Interviewer: A helix arginine stands out at this site on guanylate kinase, paired with two acidic side chains from our starting nanobody.

The target is: MVGRPIVVSGPSGTGKSTLLKRLMGEYPDKFGFSISNTTRAPRQGEKDGVDYYFTSVEMFKKMIEKNEFIEWAQFSGNYYGTSIAAVKHVADVLKRTCILDIDMQGVKSVKQTDLNARFLFLSPPSIAELRKRLEGRGTETPESLEKRIAAATAEMEYAKTGAHDKIIVNDDLEKAYKEFKQFIFSEEV

The nanobody starts as: QVQLQESGGGLVQAGGSLRLSCKASGIDFEDFIMTWYRQAPGKERELVALIRGPIYTHTVDSVKGRFTISRDNVQNTVYLEMNNLKPEDTAVYYCNALDWKRLGEYWGQGTQVTVSS

This is the structural model for those sequences.
Amino acid sequence: MVGRPIVVSGPSGTGKSTLLKRLMGEYPDKFGFSISNTTRAPRQGEKDGVDYYFTSVEMFKKMIEKNEFIEWAQFSGNYYGTSIAAVKHVADVLKRTCILDIDMQGVKSVKQTDLNARFLFLSPPSIAELRKRLEGRGTETPESLEKRIAAATAEMEYAKTGAHDKIIVNDDLEKAYKEFKQFIFSEEV
Amino acid sequence: QVQLQESGGGLVQAGGSLRLSCKASGIDFEDFIMTWYRQAPGKERELVALIRGPIYTHTVDSVKGRFTISRDNVQNTVYLEMNNLKPEDTAVYYCNALDWKRLGEYWGQGTQVTVSS
Repeated sequence: MVGRPIVVSGPSGTGKSTLLKRLMGEYPDKFGFSISNTTRAPRQGEKDGVDYYFTSVEMFKKMIEKNEFIEWAQFSGNYYGTSIAAVKHVADVLKRTCILDIDMQGVKSVKQTDLNARFLFLSPPSIAELRKRLEGRGTETPESLEKRIAAATAEMEYAKTGAHDKIIVNDDLEKAYKEFKQFIFSEEV
Repeated sequence: QVQLQESGGGLVQAGGSLRLSCKASGIDFEDFIMTWYRQAPGKERELVALIRGPIYTHTVDSVKGRFTISRDNVQNTVYLEMNNLKPEDTAVYYCNALDWKRLGEYWGQGTQVTVSS
């Protein structure tokens, strides 16, 4: 049975990727991701409908005008976006529950669509703990760390407004994963 | 500053194995689509494999079953496990990181893989 799309939000470094990897590994046929649109030309080996929906600039702009994207951006002379149709395709054609890993702005956008998504926020125990985790990776410059912390603070403040159907604090991975599954499969039980 | 550093290339005999690594600094690559490309002399840069999100991978047919892409978010590193290497796998291998939502695309400088017969 294909469930409603599930939006999973939360700051980088909270274990989203770990929880999703575990879920999708345990249930390999139940979930899927939407394929993004791009106006970039395909590189050799890339396939339309697999790596991207390769889209003309003209068509992409028409889709923007018709509000057919959940989110989109332009950079390096090309457009990229996640379309409402691509999300529906995961359920309607692939027969899988679509997982959307999107930020606060994307959550606001999805709420304005007819996708009827369910919203989960994965929270670190605190901003201090998140900072400690990001510093421990050794991959951040001081500038990039502060940008990540500022973004995470904003996301956590947004989550406090009641924007999500569930907030899971990831202090213990096993406990968080049990809560995660309970939320994901609550419609089936 | 964002930097991608490839390592693990070298000379190997046909049938051998190599593990390429791409370590990122200045980004949280958990949010990035990570891709390995390769370019042989006189040829276009071509897709080898990508990893997107927690487990989605795509590996081109010519290396499917022989190459595996994976990543370690703790080490901020992406891997390409290359088994049963063939002379036609000889190329410079490039790591790419893309997050179009945050307007970032980055390339490593490449690592040479040479497969002798």

Designer: That is target R137, numbering each chain sequentially rather than by an antibody scheme. Mutations are always in the binder, and the residues they touch are the target's. All structures and binding effects here are computed, not measured, and may be mistaken.

Interviewer: Binder I55 in CDR2 rests on target M24, and W100 in CDR3 lies against E71, W72, Y80 and G81. Tell me if I55W+W100Y compromises predicted binding.

Designer: Yes, severely: the model finds no convincing complex. Tryptophan may be too bulky at 55, or tyrosine may fit the strands poorly, but the two effects can't be separated.

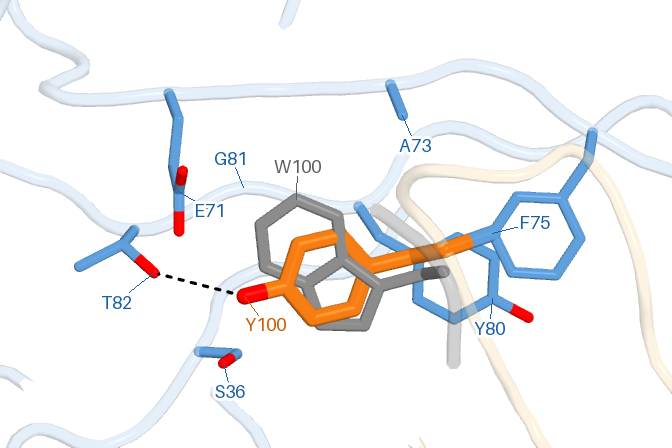
W100Y near target E71, Y80 and G81, with the old side chain gray, the new one orange and target residues blue. Dashes in these pictures mark polar contacts in a single prediction; the text counts only contacts that most of the models share.

Interviewer: CDR3's L98 sits against target F75 and Y80. If we make L98E, do we lose predicted affinity?

Designer: No, modelled affinity is kept, and the baseline, our best design so far, stays. Glutamate forms a salt bridge with target R40 and hydrogen bonds with Y52 and Y80. These may just repay the lost hydrophobic contact and the cost of burying a charge.

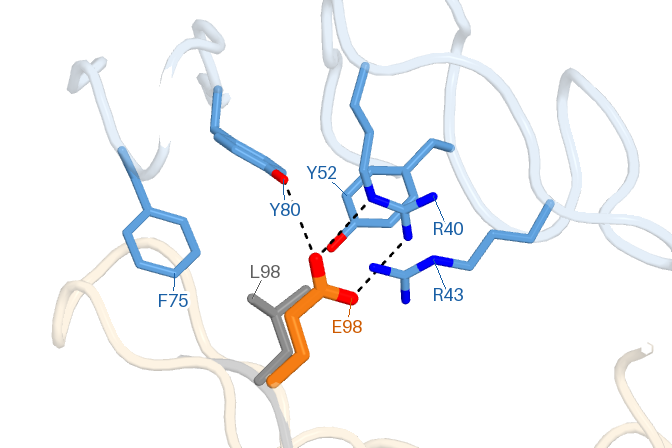
L98E among target R40, Y52, F75 and Y80.

Interviewer: L103, also in CDR3, leans on target F75. Does L103K leave the computed affinity intact?

Designer: Predicted affinity actually increases, making this the baseline. Lysine still lies against F75, so the contacts don't explain the gain. Perhaps this spot suits a long chain with a polar tip.

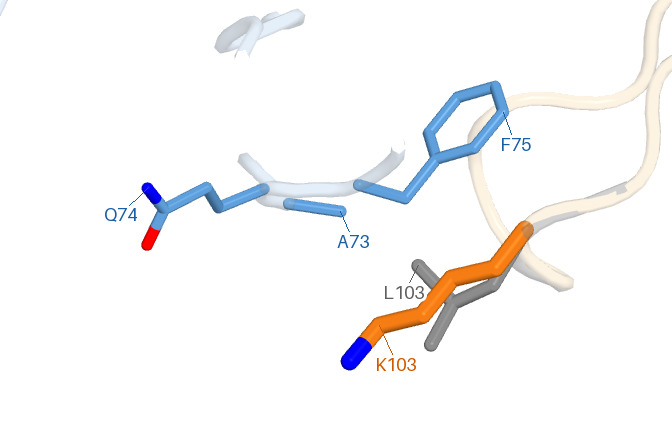
L103K beside target A73, Q74 and F75.

Interviewer: In CDR2, R52 grazes target F33, S34, I35 and V50, while H58 touches V50 and hydrogen-bonds to D51. Tell me if R52S+H58F compromises modelled binding.

Designer: Yes, predicted binding is badly compromised, with no reliable pose. Phenylalanine cannot make histidine's hydrogen bond, and serine lacks arginine's reach and charge. Either could be responsible.

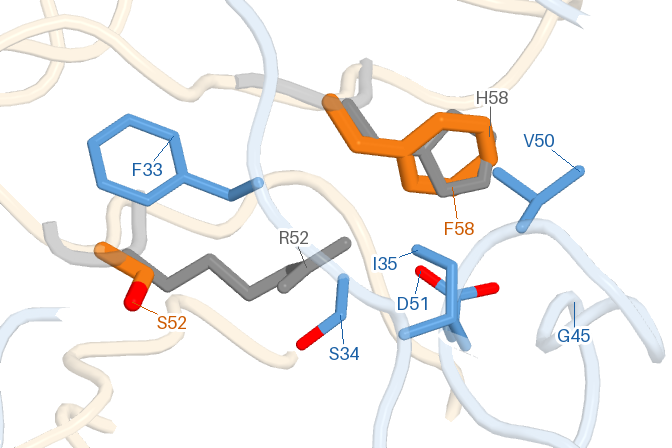
R52S+H58F laid onto the baseline's pose, near target F33, V50 and D51.

Interviewer: H58 still meets target V50 and D51, and L98 meets F75 and Y80. If we make H58R+L98E, do we lose predicted affinity?

Designer: No, we are predicted to gain it, and both mutations enter the baseline. R58 forms a salt bridge with target D51 and hydrogen-bonds to the G45 backbone, despite the nearby positive K47. E98 engages target R40 and Y52. Since L98E alone is neutral on the earlier baseline, arginine probably supplies the gain.

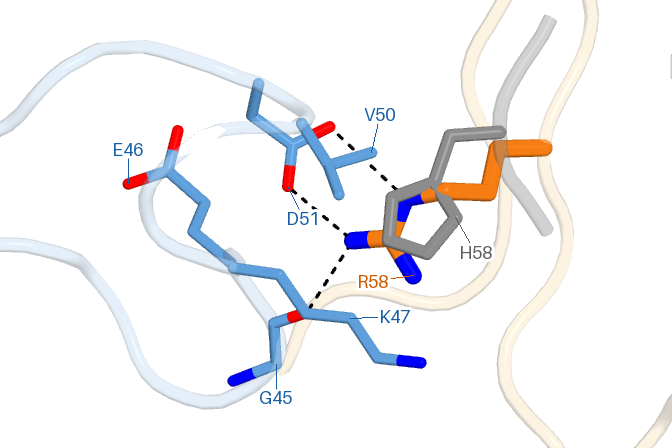
H58R beside target G45, K47, V50 and D51.

Interviewer: Y56 in CDR2 only brushes target V50, and G104 in CDR3 only brushes F75. Does Y56S+G104T leave the computed affinity intact?

Designer: Yes, it is predicted to be intact, and the baseline stands. Serine settles against target F33, while threonine remains marginal. Neither position seems to bear much load.

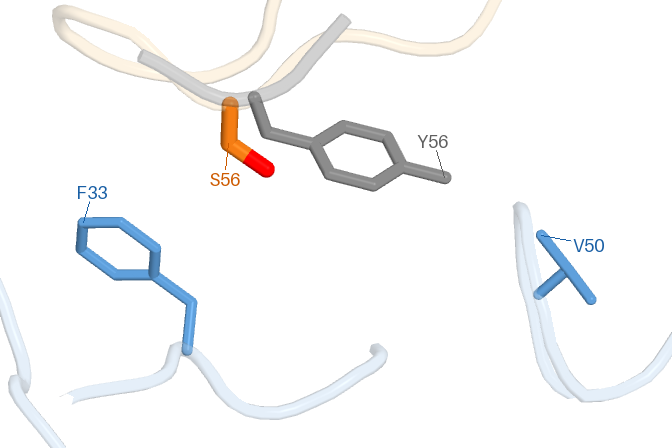
Y56S near target F33 and V50.

Interviewer: In CDR1, D28 forms a salt bridge with target R137, and F29 has no lasting contact. Tell me if D28M+F29V compromises predicted binding.

Designer: It doesn't; modelled binding strengthens, and both mutations are carried forward. Methionine nestles among target S12, G13, L134, R137 and R148, probably using the arginines' nonpolar stems. R137 now pairs with binder E30 and hydrogen-bonds to framework N73 and N76. V29 stays off the target, though it could contribute by reshaping the loop.

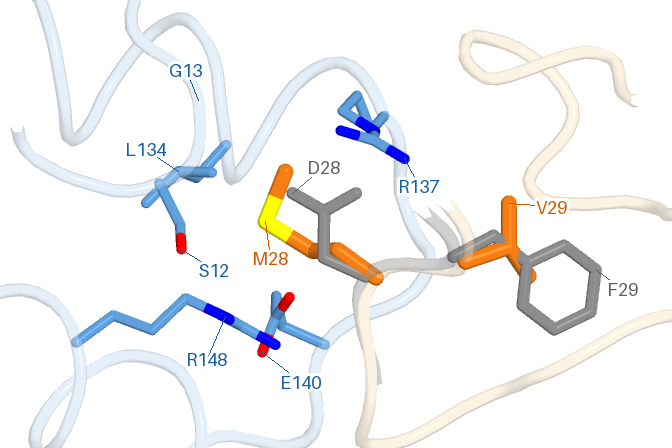
D28M+F29V near target S12, G13, L134, R137 and R148.

Interviewer: CDR2's L50 hardly reaches target D51. If we make L50F, do we lose predicted affinity?

Designer: Yes, computed affinity falls, so leucine stays. The ring presses against D51, perhaps keeping water from a carboxylate it cannot hydrogen-bond to. More contact isn't necessarily useful contact.

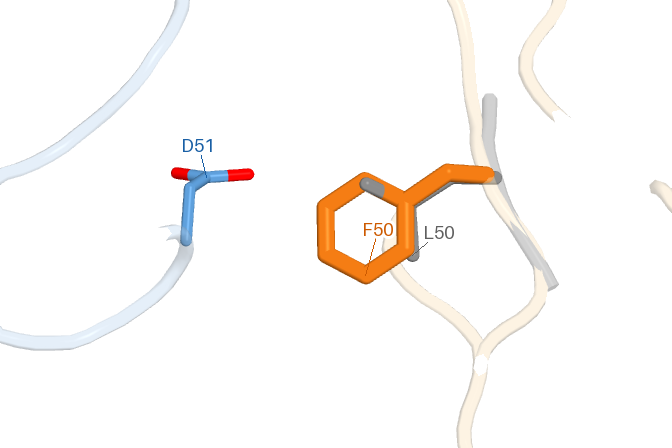
L50F next to target D51.

Interviewer: CDR1's E30 touches target S17 and pairs with R137, while R58 holds G45 and D51. Does E30I+R58H leave the modelled affinity intact?

Designer: No, predicted affinity drops sharply. Isoleucine keeps the S17 contact but has no charge for R137, which also loses its bonds to binder N73 and N76. Histidine scarcely reaches G45 or D51. Two salt bridges disappear together, so both mutations are suspects.

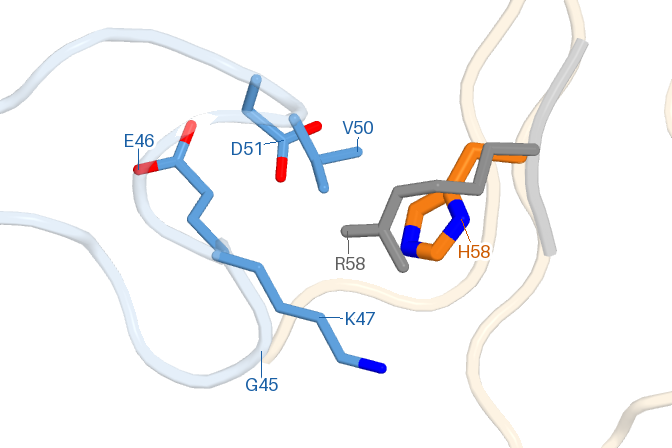
R58H near target G45, K47 and D51.

Interviewer: G26 in CDR1 bonds backbone to backbone with target T139, and K103 lies on F75. Tell me if G26N+K103R compromises predicted binding.

Designer: No, modelled binding is intact, and the baseline stays. Asparagine keeps the backbone bond, adds hydrogen bonds to target T141 and touches S144. Arginine still rests on F75. The extra bonds may merely replace bonds to water.

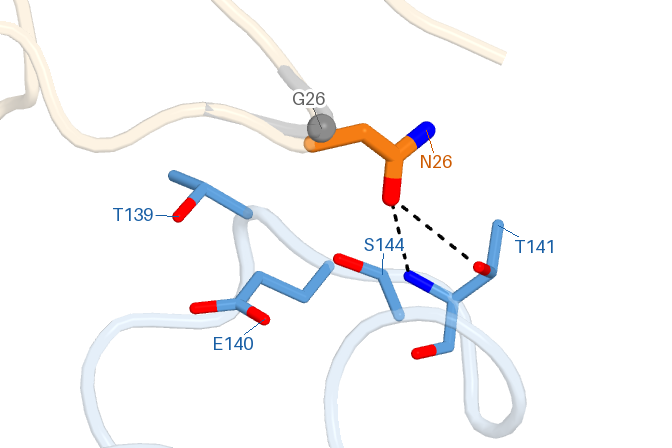
G26N beside target T139, T141 and S144.

Interviewer: Next to G26 and its T139 bond, binder I27 just skims target R148. If we make G26Y+I27V, do we lose predicted affinity?

Designer: No, computed affinity holds level, so neither is adopted. Tyrosine retains the backbone bond and lies against target E140 and T141. Valine grazes T139, and binder M28 loses its R148 contact. Position 26 appears tolerant because its bond needs no side chain.

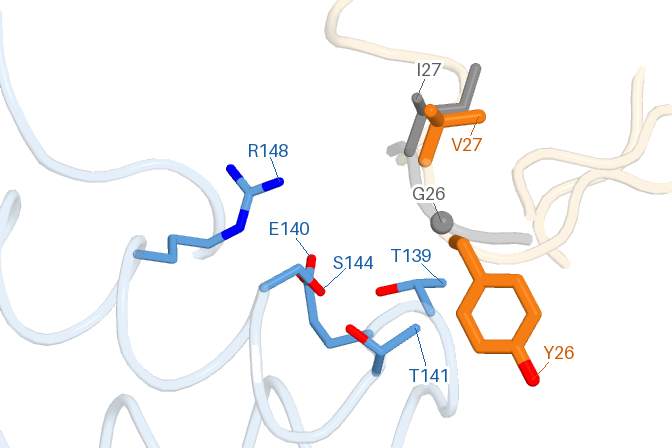
G26Y+I27V near target T139, E140, T141 and R148.

Interviewer: R58 grips target G45 and D51. CDR3's K101 pairs with target E71 and hydrogen-bonds to the backbone of target D101. Does R58H+K101I leave the modelled affinity intact?

Designer: No, a large drop is predicted. Histidine again falls short of its partners, and isoleucine only skims target E71 and D103. Both mutants restoring histidine fare badly, which points toward position 58, though losing lysine's salt bridge may also hurt.

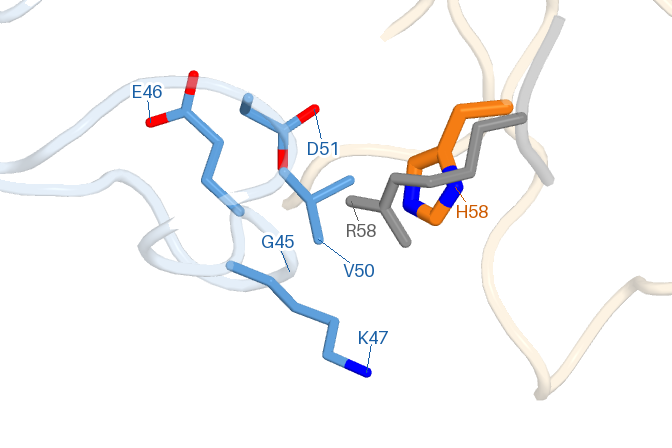
R58H with target G45, V50 and D51.

Interviewer: I55 rests on target K21 and M24, and G104 is at the edge of F75. Tell me if I55V+G104A compromises predicted binding.

Designer: No, modelled binding is about the same, and the baseline remains. Valine keeps both helix contacts, and alanine hardly meets F75. A smaller branched side chain seems sufficient at 55.

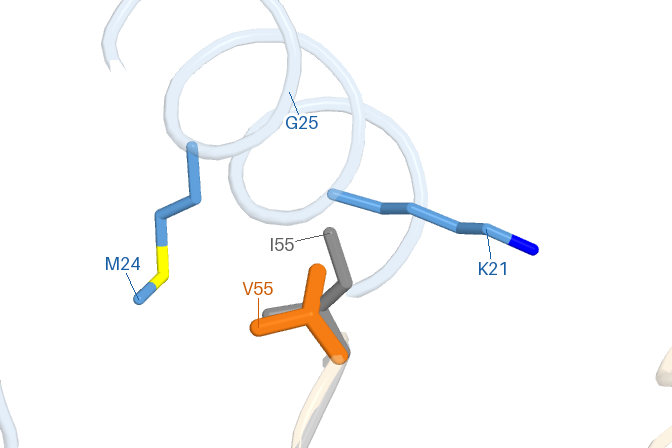
I55V against target K21, M24 and G25.

Interviewer: CDR1's D31 hydrogen-bonds to target S12 and pairs with R148, while K103 covers F75. If we make D31E+K103E, do we lose predicted affinity?

Designer: No, computed affinity is kept, without displacing the baseline. E31 preserves both interactions, and E103 still lies on F75. Tolerating that reversal suggests positive charge isn't what position 103 needs.

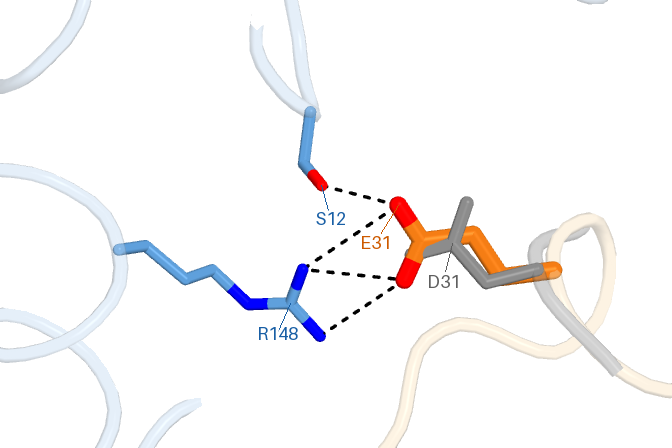
D31E between target S12 and R148.

Interviewer: M28 sits among target S12, G13, L134, R137 and R148, and R52 now hydrogen-bonds to the V50 backbone. Does M28R+R52H leave the modelled affinity intact?

Designer: No, predicted affinity drops steeply, and no dependable pose emerges. Arginine at 28 would face two target arginines, inviting repulsion, while histidine may be too short to reach V50. Neither explanation is isolated.

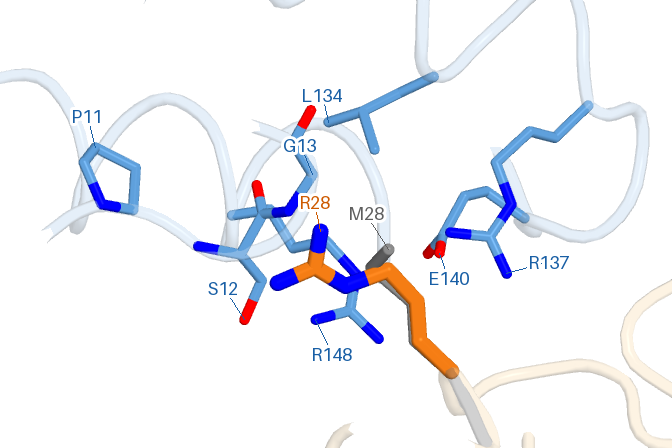
M28R laid onto the baseline's pose, near target L134, R137 and R148.

Interviewer: R52 has that bond to target V50, and G104 has its glancing contact with F75. Tell me if R52S+G104L compromises predicted binding.

Designer: Yes, heavily; the model cannot place the binder with confidence. Position 104 accepts threonine and alanine in other mutants, whereas every mutant lacking R52 loses its pose. That implicates the arginine, although it never changes alone and leucine could be too large.

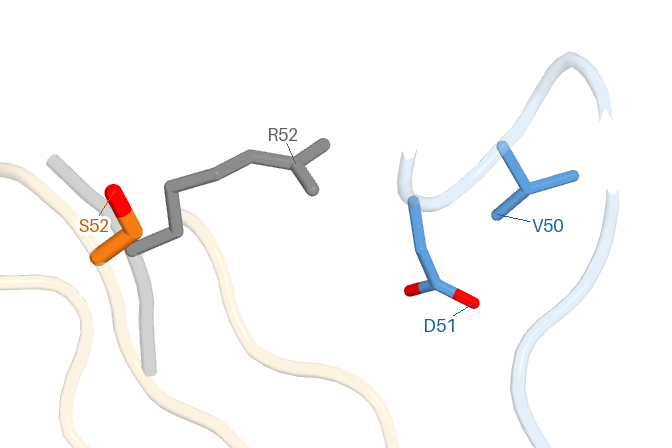
R52S laid onto the baseline's pose, near target V50 and D51.

Interviewer: D31 engages target S12 and R148. W100 hydrogen-bonds to target S36 and spreads over E71, W72, A73, Y80 and G81. If we make D31E+W100Q, do we lose predicted affinity?

Designer: No, modelled affinity is kept, and so is the baseline. E31 holds the same partners. Glutamine still touches Y80 and G81, and hydrogen-bonds to S36, T82 and the G81 backbone, though binder K101 loses its salt bridge. Polar bonds apparently make up for the missing rings.

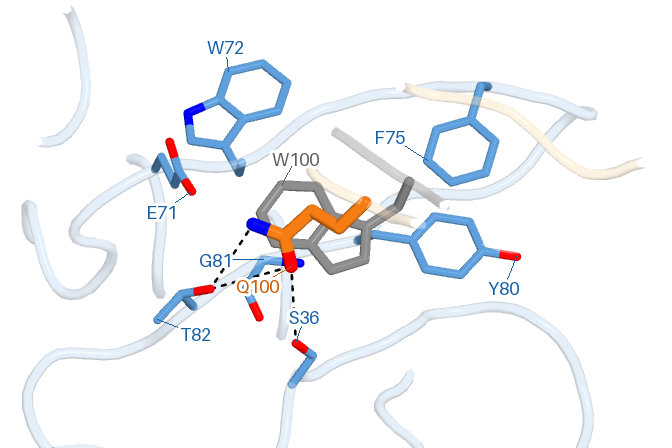
W100Q among target S36, Y80, G81 and T82.

Interviewer: R58 bonds to the target's G45 backbone and D51 side chain. Does R58Y leave the computed affinity intact?

Designer: No, predicted affinity drops sharply. Tyrosine rests on target V50 and makes neither bond. This single mutation gives the clearest evidence that the loop favors arginine's reach and charge.

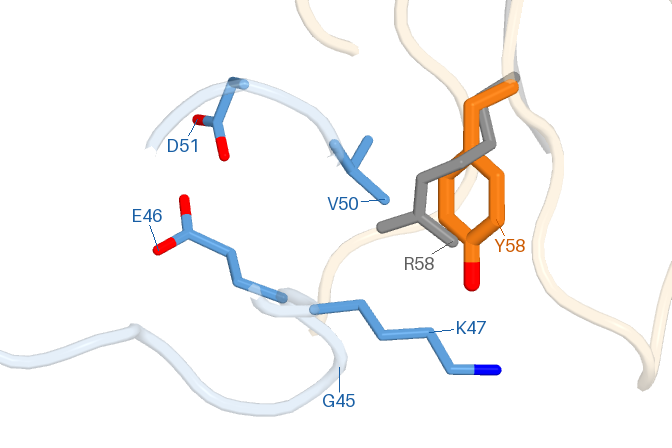
R58Y near target G45, V50 and D51.

Interviewer: Which design comes out best overall?

Designer: The one carrying D28M+F29V+H58R+L98E+L103K. It has a confidently modelled interface and is predicted to bind far better than the start.

Its sequence is: QVQLQESGGGLVQAGGSLRLSCKASGIMVEDFIMTWYRQAPGKERELVALIRGPIYTRTVDSVKGRFTISRDNVQNTVYLEMNNLKPEDTAVYYCNAEDWKRKGEYWGQGTQVTVSS

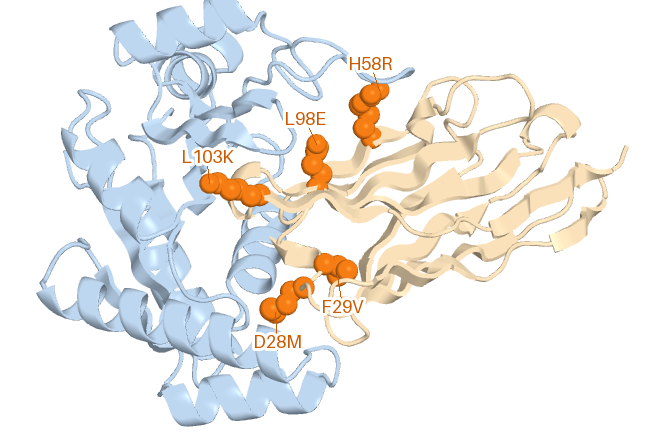
The final complex, with the target pale blue, the binder pale orange and side chains differing from the start as orange spheres.

Interviewer: So what does this target want from a binder?

Designer: The predictions favor arginine at binder position 58, reaching target D51 and the G45 backbone, and probably arginine at 52 too. In CDR1, they favor methionine at 28, introduced together with V29, tucked against target L134 and R137. Acidic residues at 30 and 31 complement target R137 and R148.

In CDR3, they favor a long, polar-tipped side chain at 103 over target F75. Tryptophan or glutamine suits 100, glutamate or leucine suits 98, and lysine at 101 is the cautious choice. The framework adds contacts through Y37, E46 and L47 with the target loop around R43 and Q44.

Positions 26 and 56 look permissive, as does 104 for small residues. The predictions argue against rings at 58 and phenylalanine at 50. Less certainly, since these mutations come in pairs, they discourage shortening R52, removing E30's charge, bulk at 55 and positive charge at 28.